The binder covers a mostly helical surface of an ArsR family transcriptional regulator, reaching onto neighbouring loops and short stretches of strand. It is an antibody Fv, and each chain is numbered sequentially as shown. Structures and binding changes alike come from computation, and no experiment has checked them.

Target: MKLKDVEIVVMSDEEYREHLNQLFERVRRGEIHEPEPHKIMARTAEDIGMILTRERLRLLQIIREKRPESISELARILKRKEPNVHTDLTFLEGIGLLELKEGKDHVRKVPVVDYDALHITVPLTA

Starting design: VH: EVQLQQSGAELVRPGALVKLSCKASGFTFTFHFMHWVKQRPEQGLELIGWIFPLNGKIIYDPKFQDKASITADTSSNTAYLQLSSLTSEDTAVYYCARTDNNSTIYWGQGTTLTVSS VL: DIKMTQSPSSMSASLGESVTITCKASRDISDFLSWYQQKPWKSPKTLIYYASYLADGVPSRFSGSGSGQDYSLTISSLESDDTATYYCLQDYNSLYTFGSGTKLELK

Modelled complex:
């Protein structure tokens, strides 16, 4: 998994705390020298489907590949209505999968995706 | 169905501390921005701040940064607003609201806070 | 901080008339503007989002227009049920701000 990749992990609150403790202990021992990947906790596997709809995945790919300079340009490429594209962008920014930055004109919102891959981890054991 | 059930009215003394609650049901709590909004008749609607419960990101309006504390408990699907050092200026109705990214905003019923000596 | 200047602060109108309420932002907010209706003792209700899009279940006699810094809500064919206070809201950035409100009363 590359340094800039984003990971979505399905785990309970207890499992997440234990995961963090183990990671901090490994870092303390010098076993991990790379910065940790960005991690997003999902409480159930169903949450993955809410996060990564087909339309949202295509949206992330187009932003990464085409680097549109406005929400309007992105909506045009996707052939979607602007409010619906804005809705997805606000959600994805909220969960940490993209950023909305001001453009050069200090008015337009420019979506930014700085990673190449999403990793999904679903533990099969308790 | 989506519901935001806020805690009951509060009557408190100046200088006290109060914690208001907003219990969510009918949706995935962690995936929605939870806003707190203050309303006074002559002041209109004022954003206090919001929290995104999935990652705990919080933003406060600067006017409330030293007054308000917003938290969430994902195990009970409840957002909280704590107000400290209460004065008569804090007498208001307080709303929680879930901002829907698709045109619909769901508001709680409001909690009336009265600060009286 | 983005300030919203809403006018008028109050108005009266007759059934069947059309009224227009305005909001001016302190900067260009790129259509990130919503309109809300609040009746006494009730929570606010969304009317218009993204400057001009009608929220679900809202009658088509409500319409939004404008761009840049200047936005309007028009209510045509006024009905008695339209007695309420109306607010604009900008959500251009993470610190949302509301207009001061317009109280509409029907004669």
């Amino acid at each position: 998994m590359k340094l800039k990749d984003v990971e979505i992990v399905v785990m309970s609150d207890e499992e997440y705390r234990e995961h963090l403790n183990q990671l901090f202990e490994r870092v303390r021992r010098g076993e991990i020298h790379e910065p940790e990947p960005h991690k997003i906790m999902a409480r159930t596997a169903e949450d993955i489907g809410m996060i990564l709809t087909r339309e949202r995945l295509r949206l992330l790919q187009i932003i990464r590949e085409k680097r549109p300079e406005s929400i309007s340009e992105l909506a045009r490429i996707l052939k979607r209505k602007e409010p619906n594209v804005h809705t997805d962008l606000t959600f994805l920014e909220g969960i940490g999968l993209l950023e909305l930055k001001e453009g050069k004109d200090h008015v337009r919102k420019v979506p930014v995706v700085d990673y190449d891959a999403l990793h999904i981890t679903v533990p099969l054991t308790a | 169905e989506v519901q935001l059930q806020q805690s009951g009215a509060e009557l408190v003394r100046p200088g006290a501390l109060v914690k208001l609650s907003c219990k969510a049901s009918g949706f995935t709590f962690t995936f929605h921005f939870m806003h707190w909004v203050k309303q006074r008749p002559e002041q209109g609607l004022e954003l206090i701040g919001w929290i995104f419960p999935l990652n705990g990101k919080i933003i406060y309006d600067p006017k409330f940064q030293d007054k308000a504390s917003i938290t969430a408990d994902t195990s009970s699907n409840t957002a909280y607003l704590q107000l400290s050092s209460l004065t008569s200026e804090d007498t208001a109705v307080y709303y929680c609201a879930r901002t829907d990214n698709n045109s619909t905003i769901y508001w709680g019923q409001g909690t009336t806070l009265t600060v009286s000596s | 901080d983005i300030k919203m200047t809403q006018s008028p602060s109050s108005m009266s109108a007759s059934l069947g008339e059309s009224v227009t309420i305005t909001c001016k932002a302190s900067r260009d907010i790129s259509d990130f503007l919503s309109w809300y209706q609040q009746k006494p003792w009730k929570s606010p209700k969304t009317l218009i989002y993204y400057a001009s899009y009608l929220a679900d279940g809202v009658p088509s006699r409500f319409s939004g227009s404008g761009s840049g810094q200047d936005y309007s809500l028009t209510i045509s064919s006024l009905e008695s049920d339209d007695t309420a206070t109306y607010y604009c809201l900008q959500d251009y950035n993470s610190l949302y701000t509301f207009g001061s409100g317009t109280k509409l009363e029907l004669k």

Binder residues are labelled heavy or light, and all others belong to the target. Each round is compared with the working design, the best so far.

Round 1 makes light Y92S. This CDR-L3 tyrosine lies against Val107 and Lys109 and hydrogen-bonds to both. Computed binding goes down, and the complex can no longer be placed reliably. Serine is probably too small to cover these residues as the ring does.

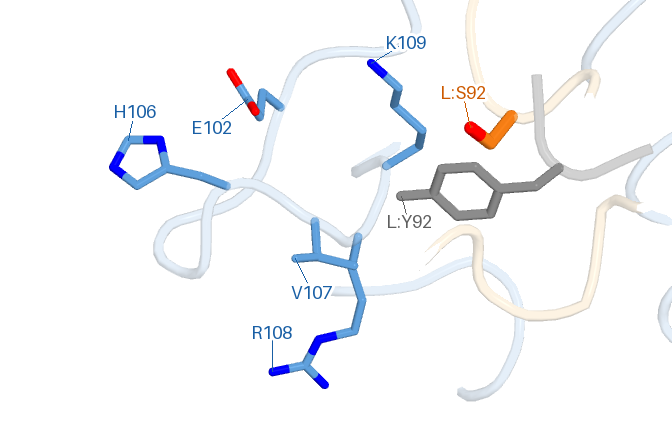
Light Y92S near target Val107 and Lys109, with the old side chain gray, the new one orange and target residues blue. In every panel, a dashed line is a polar contact in that particular model; the text goes by what most predictions agree on, which may be fewer bonds.

Round 2 combines heavy L54P, light Y50F and light Y92G. The leucine touches Ile95, light Tyr50 rests on Glu82 and Pro83, and light Tyr92 covers Val107 and Lys109. The set is predicted to be very harmful, leaving no trustworthy pose. Losing the ring at light 92 fits round 1, though the other replacements may contribute.

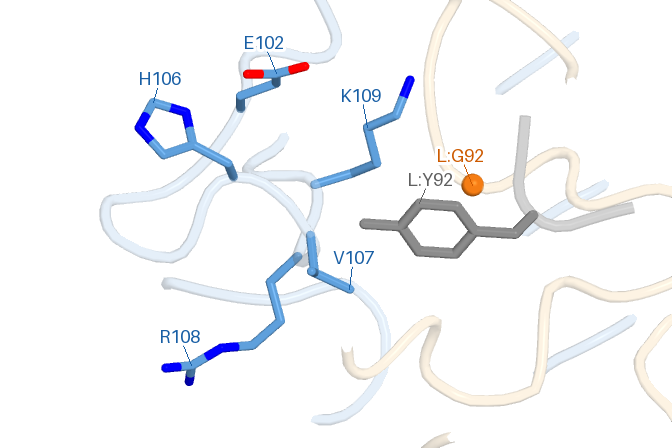
Light Y92G beside target Val107, Arg108 and Lys109.

Round 3 tries light Y49R, at a framework tyrosine touching Pro83. It is predicted to be neutral and is not kept. The arginine hydrogen-bonds to Thr87, while heavy Lys57 gains a salt bridge to Glu34 and light Ser30 meets Val107. These gains may simply offset the lost ring contact.

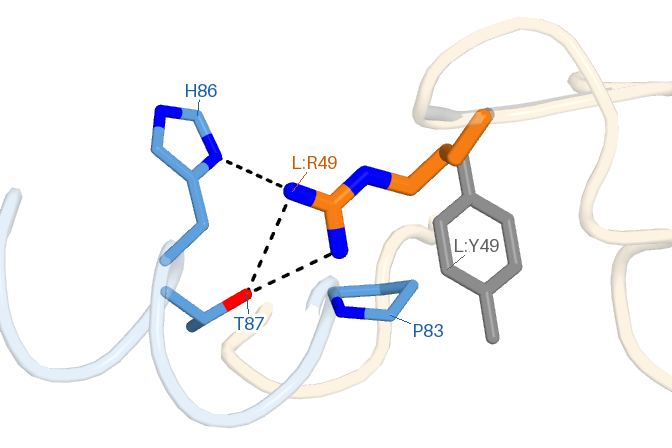
Light Y49R with target Pro83, His86 and Thr87, the old binder overlaid on the new pose.

Round 4 pairs heavy F31N with light N93G. The CDR-H1 phenylalanine nestles among Asp47, Met50, Ile51 and Phe91, whereas the asparagine only grazes Lys109. Computed binding falls sharply, and the pose becomes uncertain. Putting a small polar group in that largely hydrophobic patch is the likelier cause, although it is not tested alone.

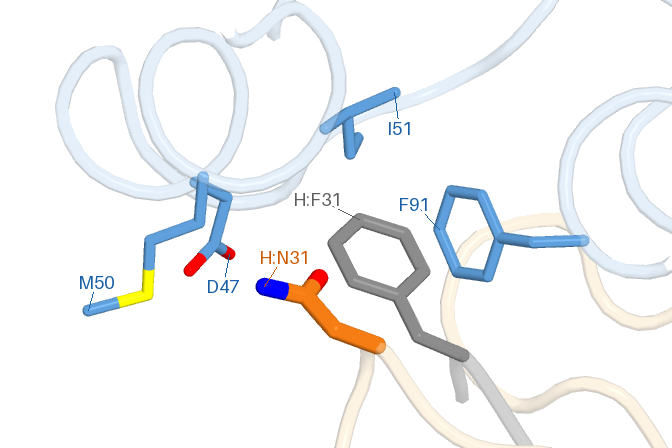
Heavy F31N among target Asp47, Met50, Ile51 and Phe91.

Round 5 brings heavy F33L, light Y53R and light Y92R. The old rings contact Thr90 and Gly94, Pro83, and Val107 and Lys109, respectively. This variant ranks far lower, with no dependable binding geometry. Removing so much aromatic surface could explain it, as could placing an arginine near Lys109.

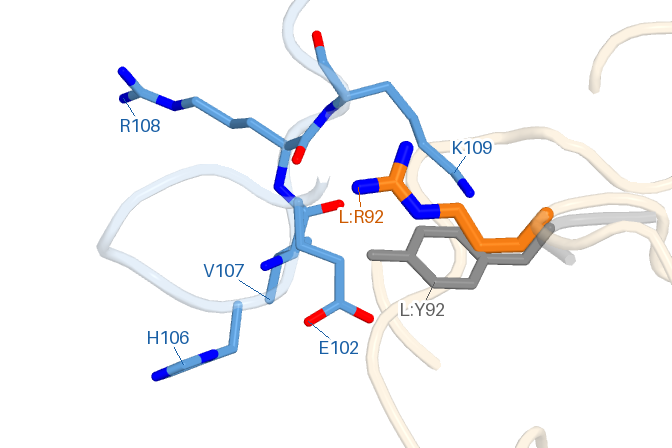
Light Y92R near target Val107 and Lys109, the variant overlaid on the earlier pose.

Round 6 joins light R27T to light Y49R. Light Arg27 forms a salt bridge with Glu102 and a hydrogen bond to the His106 backbone, and light Tyr49 touches Pro83. The pair is expected to hurt badly, and its placement is unresolved. Since light Y49R alone was neutral, suspicion falls on the threonine, which is uncharged and probably too short to reach either partner.

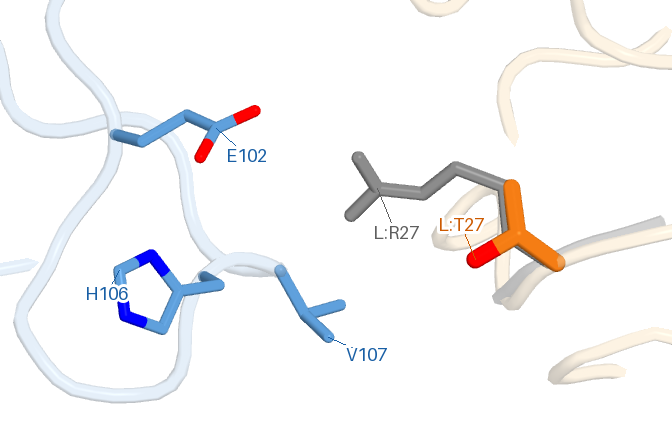
Light R27T near target Glu102 and His106, the variant overlaid on the earlier pose.

Round 7 makes light F32E in CDR-L1, where the phenylalanine contacts Ile71, His86 and Lys109. Computed binding goes up, and this becomes the working design. The glutamate hydrogen-bonds to His86 and forms a salt bridge with Lys109, and light Tyr50 now also leans on His86. A carboxylate apparently suits these polar neighbours better than a ring does.

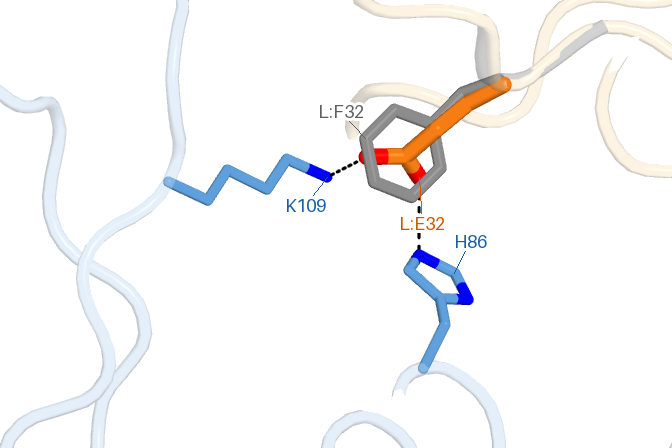
Light F32E with target His86 and Lys109, the old binder overlaid on the new pose.

Round 8 changes the heavy chain with F31Y, L54W and N55I. Heavy Phe31 occupies its hydrophobic patch, heavy Leu54 touches Ile95 and bonds through its backbone to Tyr16, and heavy Asn55 bonds to the Gly94 backbone. The combination is predicted to be deleterious. Tryptophan reaches Ala42, Ile51 and Ile95, and isoleucine touches Ile95, but those hydrogen bonds vanish. The tyrosine loses Met50 and Phe91, and heavy Phe33 loses Thr90, so the extra bulk may disturb the fit.

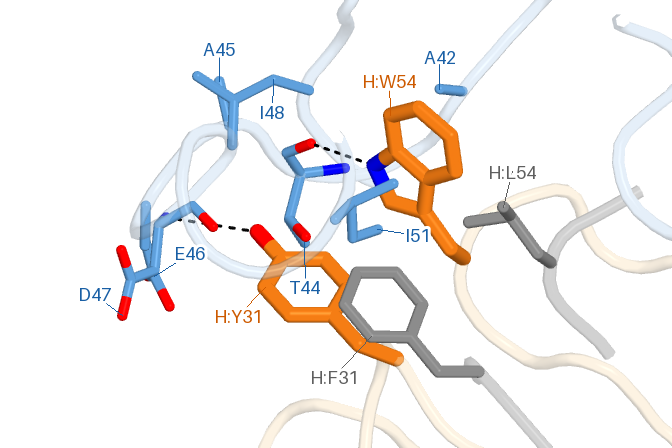
Heavy L54W and F31Y near target Ala42, Asp47 and Ile51.

Round 9 tests light S30L and light Y50I. The serine brushes Val107, while the CDR-L2 tyrosine hydrogen-bonds to Glu82 and lies over Pro83 and His86. The design ranks much lower and lacks a reliable pose. Isoleucine offers neither a flat face nor a hydroxyl, a plausible cost, though the leucine may share the blame.

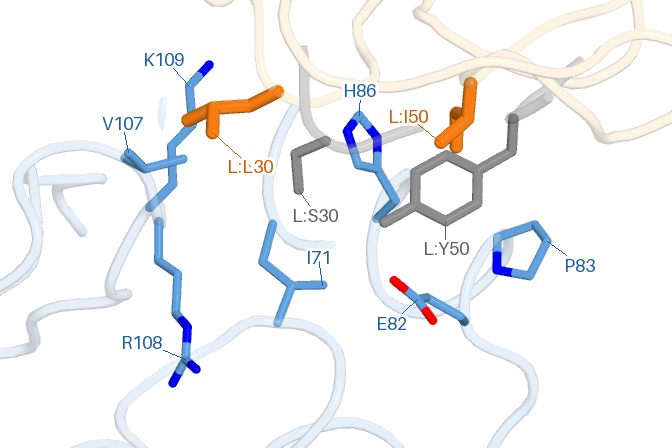
Light Y50I and S30L near target Glu82, Pro83, His86 and Val107.

Round 10 introduces heavy P53V, heavy G56M and light Y53L. The proline's backbone bonds to Tyr16, the glycine skims Leu20 and Phe24, and the tyrosine rests on Pro83. Together they are predicted to be strongly deleterious. Methionine contacts Leu20 and leucine keeps Pro83, but the Tyr16 bond goes. Heavy Phe31 also loses Phe91, heavy Phe33 loses Thr90, and light Tyr49 loses Pro83. Replacing proline and glycine may reshape CDR-H2 and shift the whole Fv.

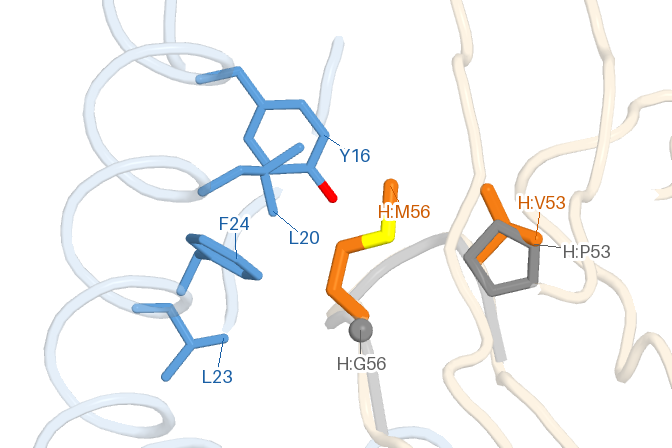
Heavy G56M and P53V near target Tyr16, Leu20 and Phe24.

Round 11 makes light Y92W, again at the tyrosine on Val107 and Lys109. The replacement is predicted to be harmless but no improvement, so tyrosine stays. Tryptophan reproduces its packing and hydrogen bonds, suggesting that a large aromatic with a hydrogen-bond donor is what fits here.

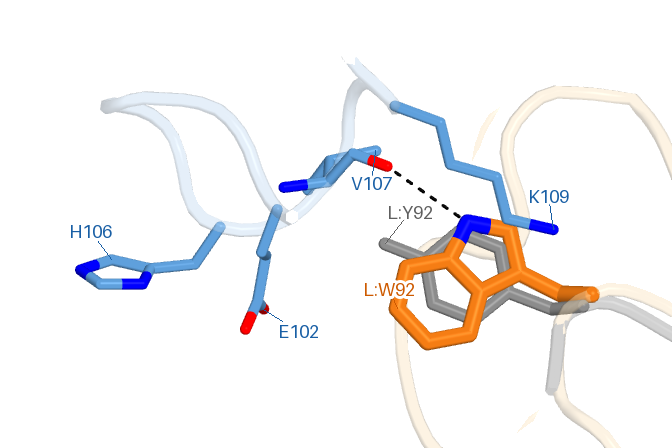
Light Y92W beside target Val107 and Lys109.

Round 12 combines heavy T28L, heavy F31L and light Y50R. The threonine is only just in touch with Met50, the phenylalanine sits against Asp47, Met50, Ile51 and Phe91, and the tyrosine spans Glu82, Pro83 and His86. Computed binding drops steeply, and no convincing pose emerges. Either lost ring could be responsible.

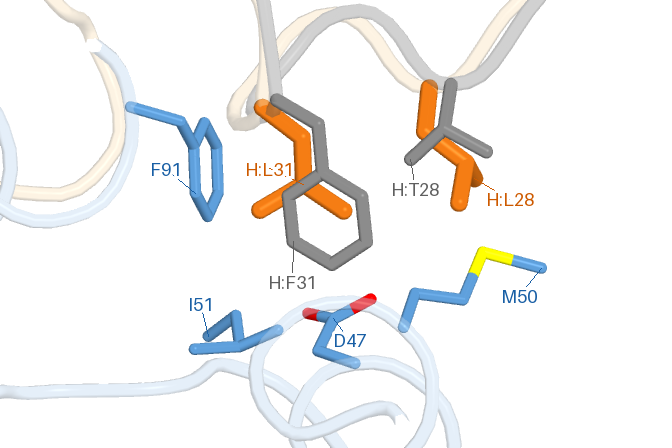
Heavy F31L and T28L near target Asp47, Met50, Ile51 and Phe91.

Round 13 makes heavy T30R, heavy D100T and light S30D. The threonine grazes Arg43, the aspartate has no lasting target contact, and the serine brushes Val107. The set is predicted to be beneficial, and all three replacements enter the working design. Heavy Arg30 forms a salt bridge with Asp47, despite lying against the like-charged Arg43. Light Asp30 settles against Val107, and heavy Thr100 still makes no steady contact. The salt bridge is an attractive explanation, but it is not isolated.

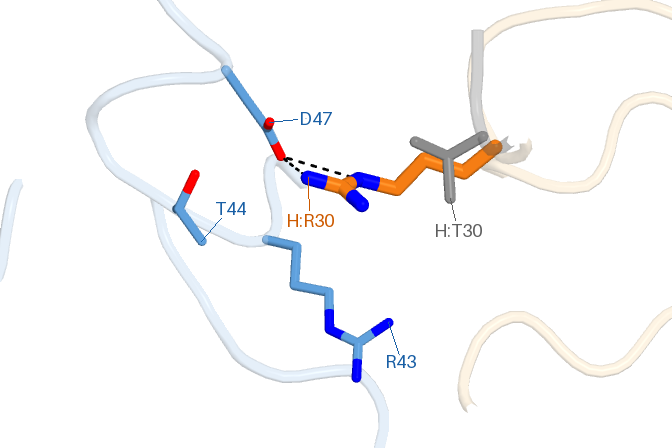
Heavy T30R with target Arg43, Thr44 and Asp47.

Round 14 tries heavy F52Y, light Y49A and light Y50R. The phenylalanine contacts Phe91, Gly94 and Ile95, both tyrosines touch Pro83, and light Tyr50 also engages Glu82 and His86. The result ranks far lower. Arginine makes a salt bridge to Glu82 and a hydrogen bond to His86, but neither new light residue holds Pro83, and heavy Tyr52 loses Phe91. The polar gains seem unable to repay the lost packing.

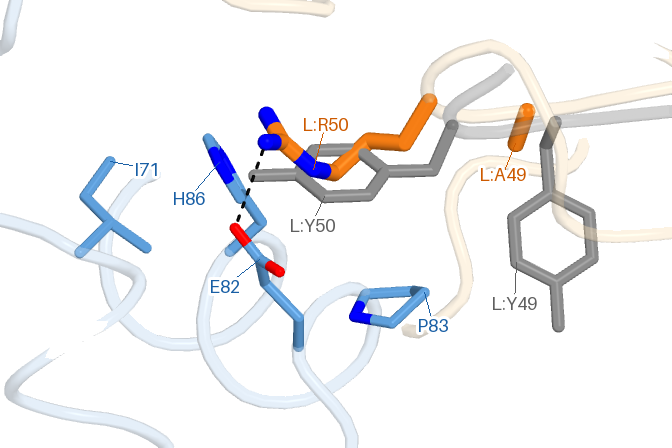
Light Y50R and Y49A near target Glu82, Pro83 and His86.

Round 15 pairs heavy F52A with light D30Q, replacing the ring on Phe91, Gly94 and Ile95 and the aspartate on Val107. This is expected to hurt. Glutamine keeps Val107, but alanine scarcely reaches Gly94, although heavy Phe33 gains Phe91 and heavy Leu54 gains Ile40. Alanine may leave too much empty space, and the lost charge may also matter.

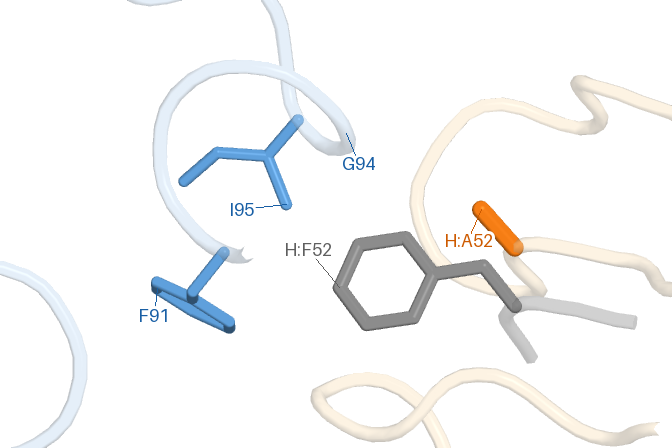
Heavy F52A facing target Phe91, Gly94 and Ile95.

Round 16 makes heavy F52L, at that same ring, and light D91F, at a CDR-L3 aspartate with no steady target contact. The pair is predicted to be helpful and is carried forward. Leucine retains Gly94, and light Phe91 lies against His86. Heavy Phe33 gains the target's Phe91, and heavy Ser103 bonds to the Pro83 backbone. The new ring may drive the gain, or leucine may allow closer seating, but this round cannot separate them.

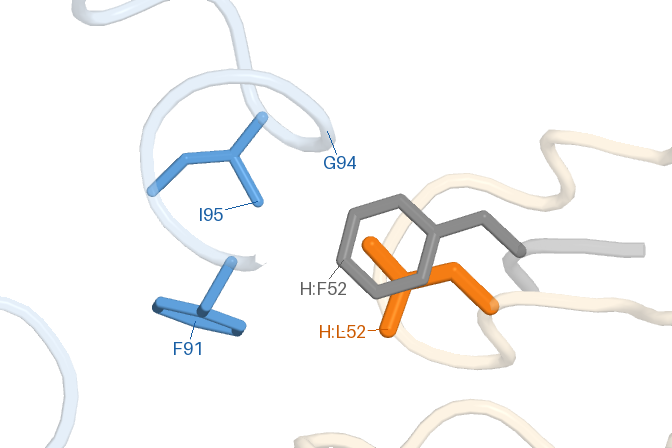
Heavy F52L facing target Phe91, Gly94 and Ile95.

Round 17 introduces heavy N55H, N101F and N102D. Heavy Asn55 bonds to the Gly94 backbone. In CDR-H3, the backbone of heavy Asn101 bonds to Thr87, and heavy Asn102 skims Pro83, Asn84 and Thr87. Computed binding goes down. Histidine contacts Pro35, Ile40 and Ile95, bonding to the Ile95 backbone, phenylalanine meets His86 and Thr90, and aspartate bonds to Thr87. However, heavy Ser103 loses its bonds to Pro83 and His86, and heavy Thr74 its bond to Arg43. The new contacts probably displace better ones.

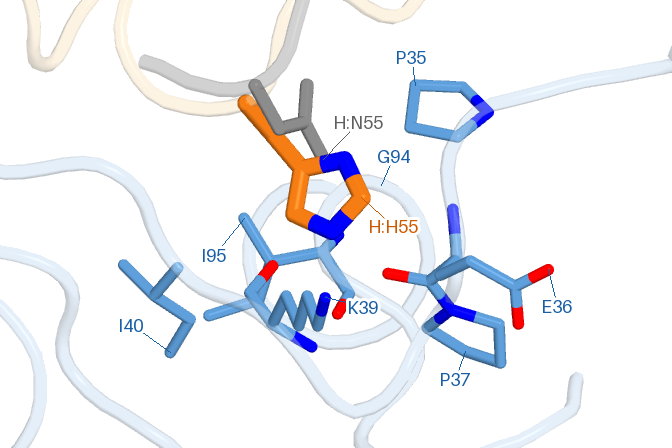
Heavy N55H near target Pro35, Ile40, Gly94 and Ile95, the old binder overlaid on the new pose.

The best design is that of round 16, carrying heavy T30R, F52L and D100T and light S30D, F32E and D91F. Its interface is confidently modelled, and its predicted binding is far better than at the start.

Final design: VH: EVQLQQSGAELVRPGALVKLSCKASGFTFRFHFMHWVKQRPEQGLELIGWILPLNGKIIYDPKFQDKASITADTSSNTAYLQLSSLTSEDTAVYYCARTTNNSTIYWGQGTTLTVSS VL: DIKMTQSPSSMSASLGESVTITCKASRDIDDELSWYQQKPWKSPKTLIYYASYLADGVPSRFSGSGSGQDYSLTISSLESDDTATYYCLQFYNSLYTFGSGTKLELK

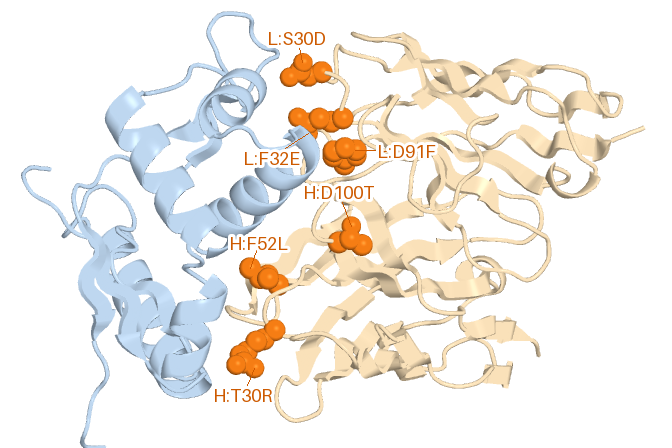
The final complex, target pale blue and binder pale orange, with side chains that differ from the start as orange spheres.

Against this target, the predictions favor aromatic packing with charges placed beside it. They favor phenylalanine at heavy 31 for Met50, Ile51 and Phe91, with heavy Phe33 nearby, tyrosine at light 50 for Glu82, Pro83 and His86, and tyrosine or tryptophan at light 92 for Val107 and Lys109. The clearest single gain is glutamate at light 32, facing His86 and Lys109. Arginine at heavy 30 for Asp47, aspartate at light 30, leucine at heavy 52 and phenylalanine at light 91 are supported only in combination. The models also favor keeping light Arg27 by the His106 loop, heavy Asn55 by Gly94, and the CDR-H3 hydrogen bonds to Pro83, His86 and Thr87. They argue against shrinking light 92 and, less directly, against uncovering Pro83, replacing the proline and glycine of CDR-H2, or adding bulk at the expense of existing hydrogen bonds.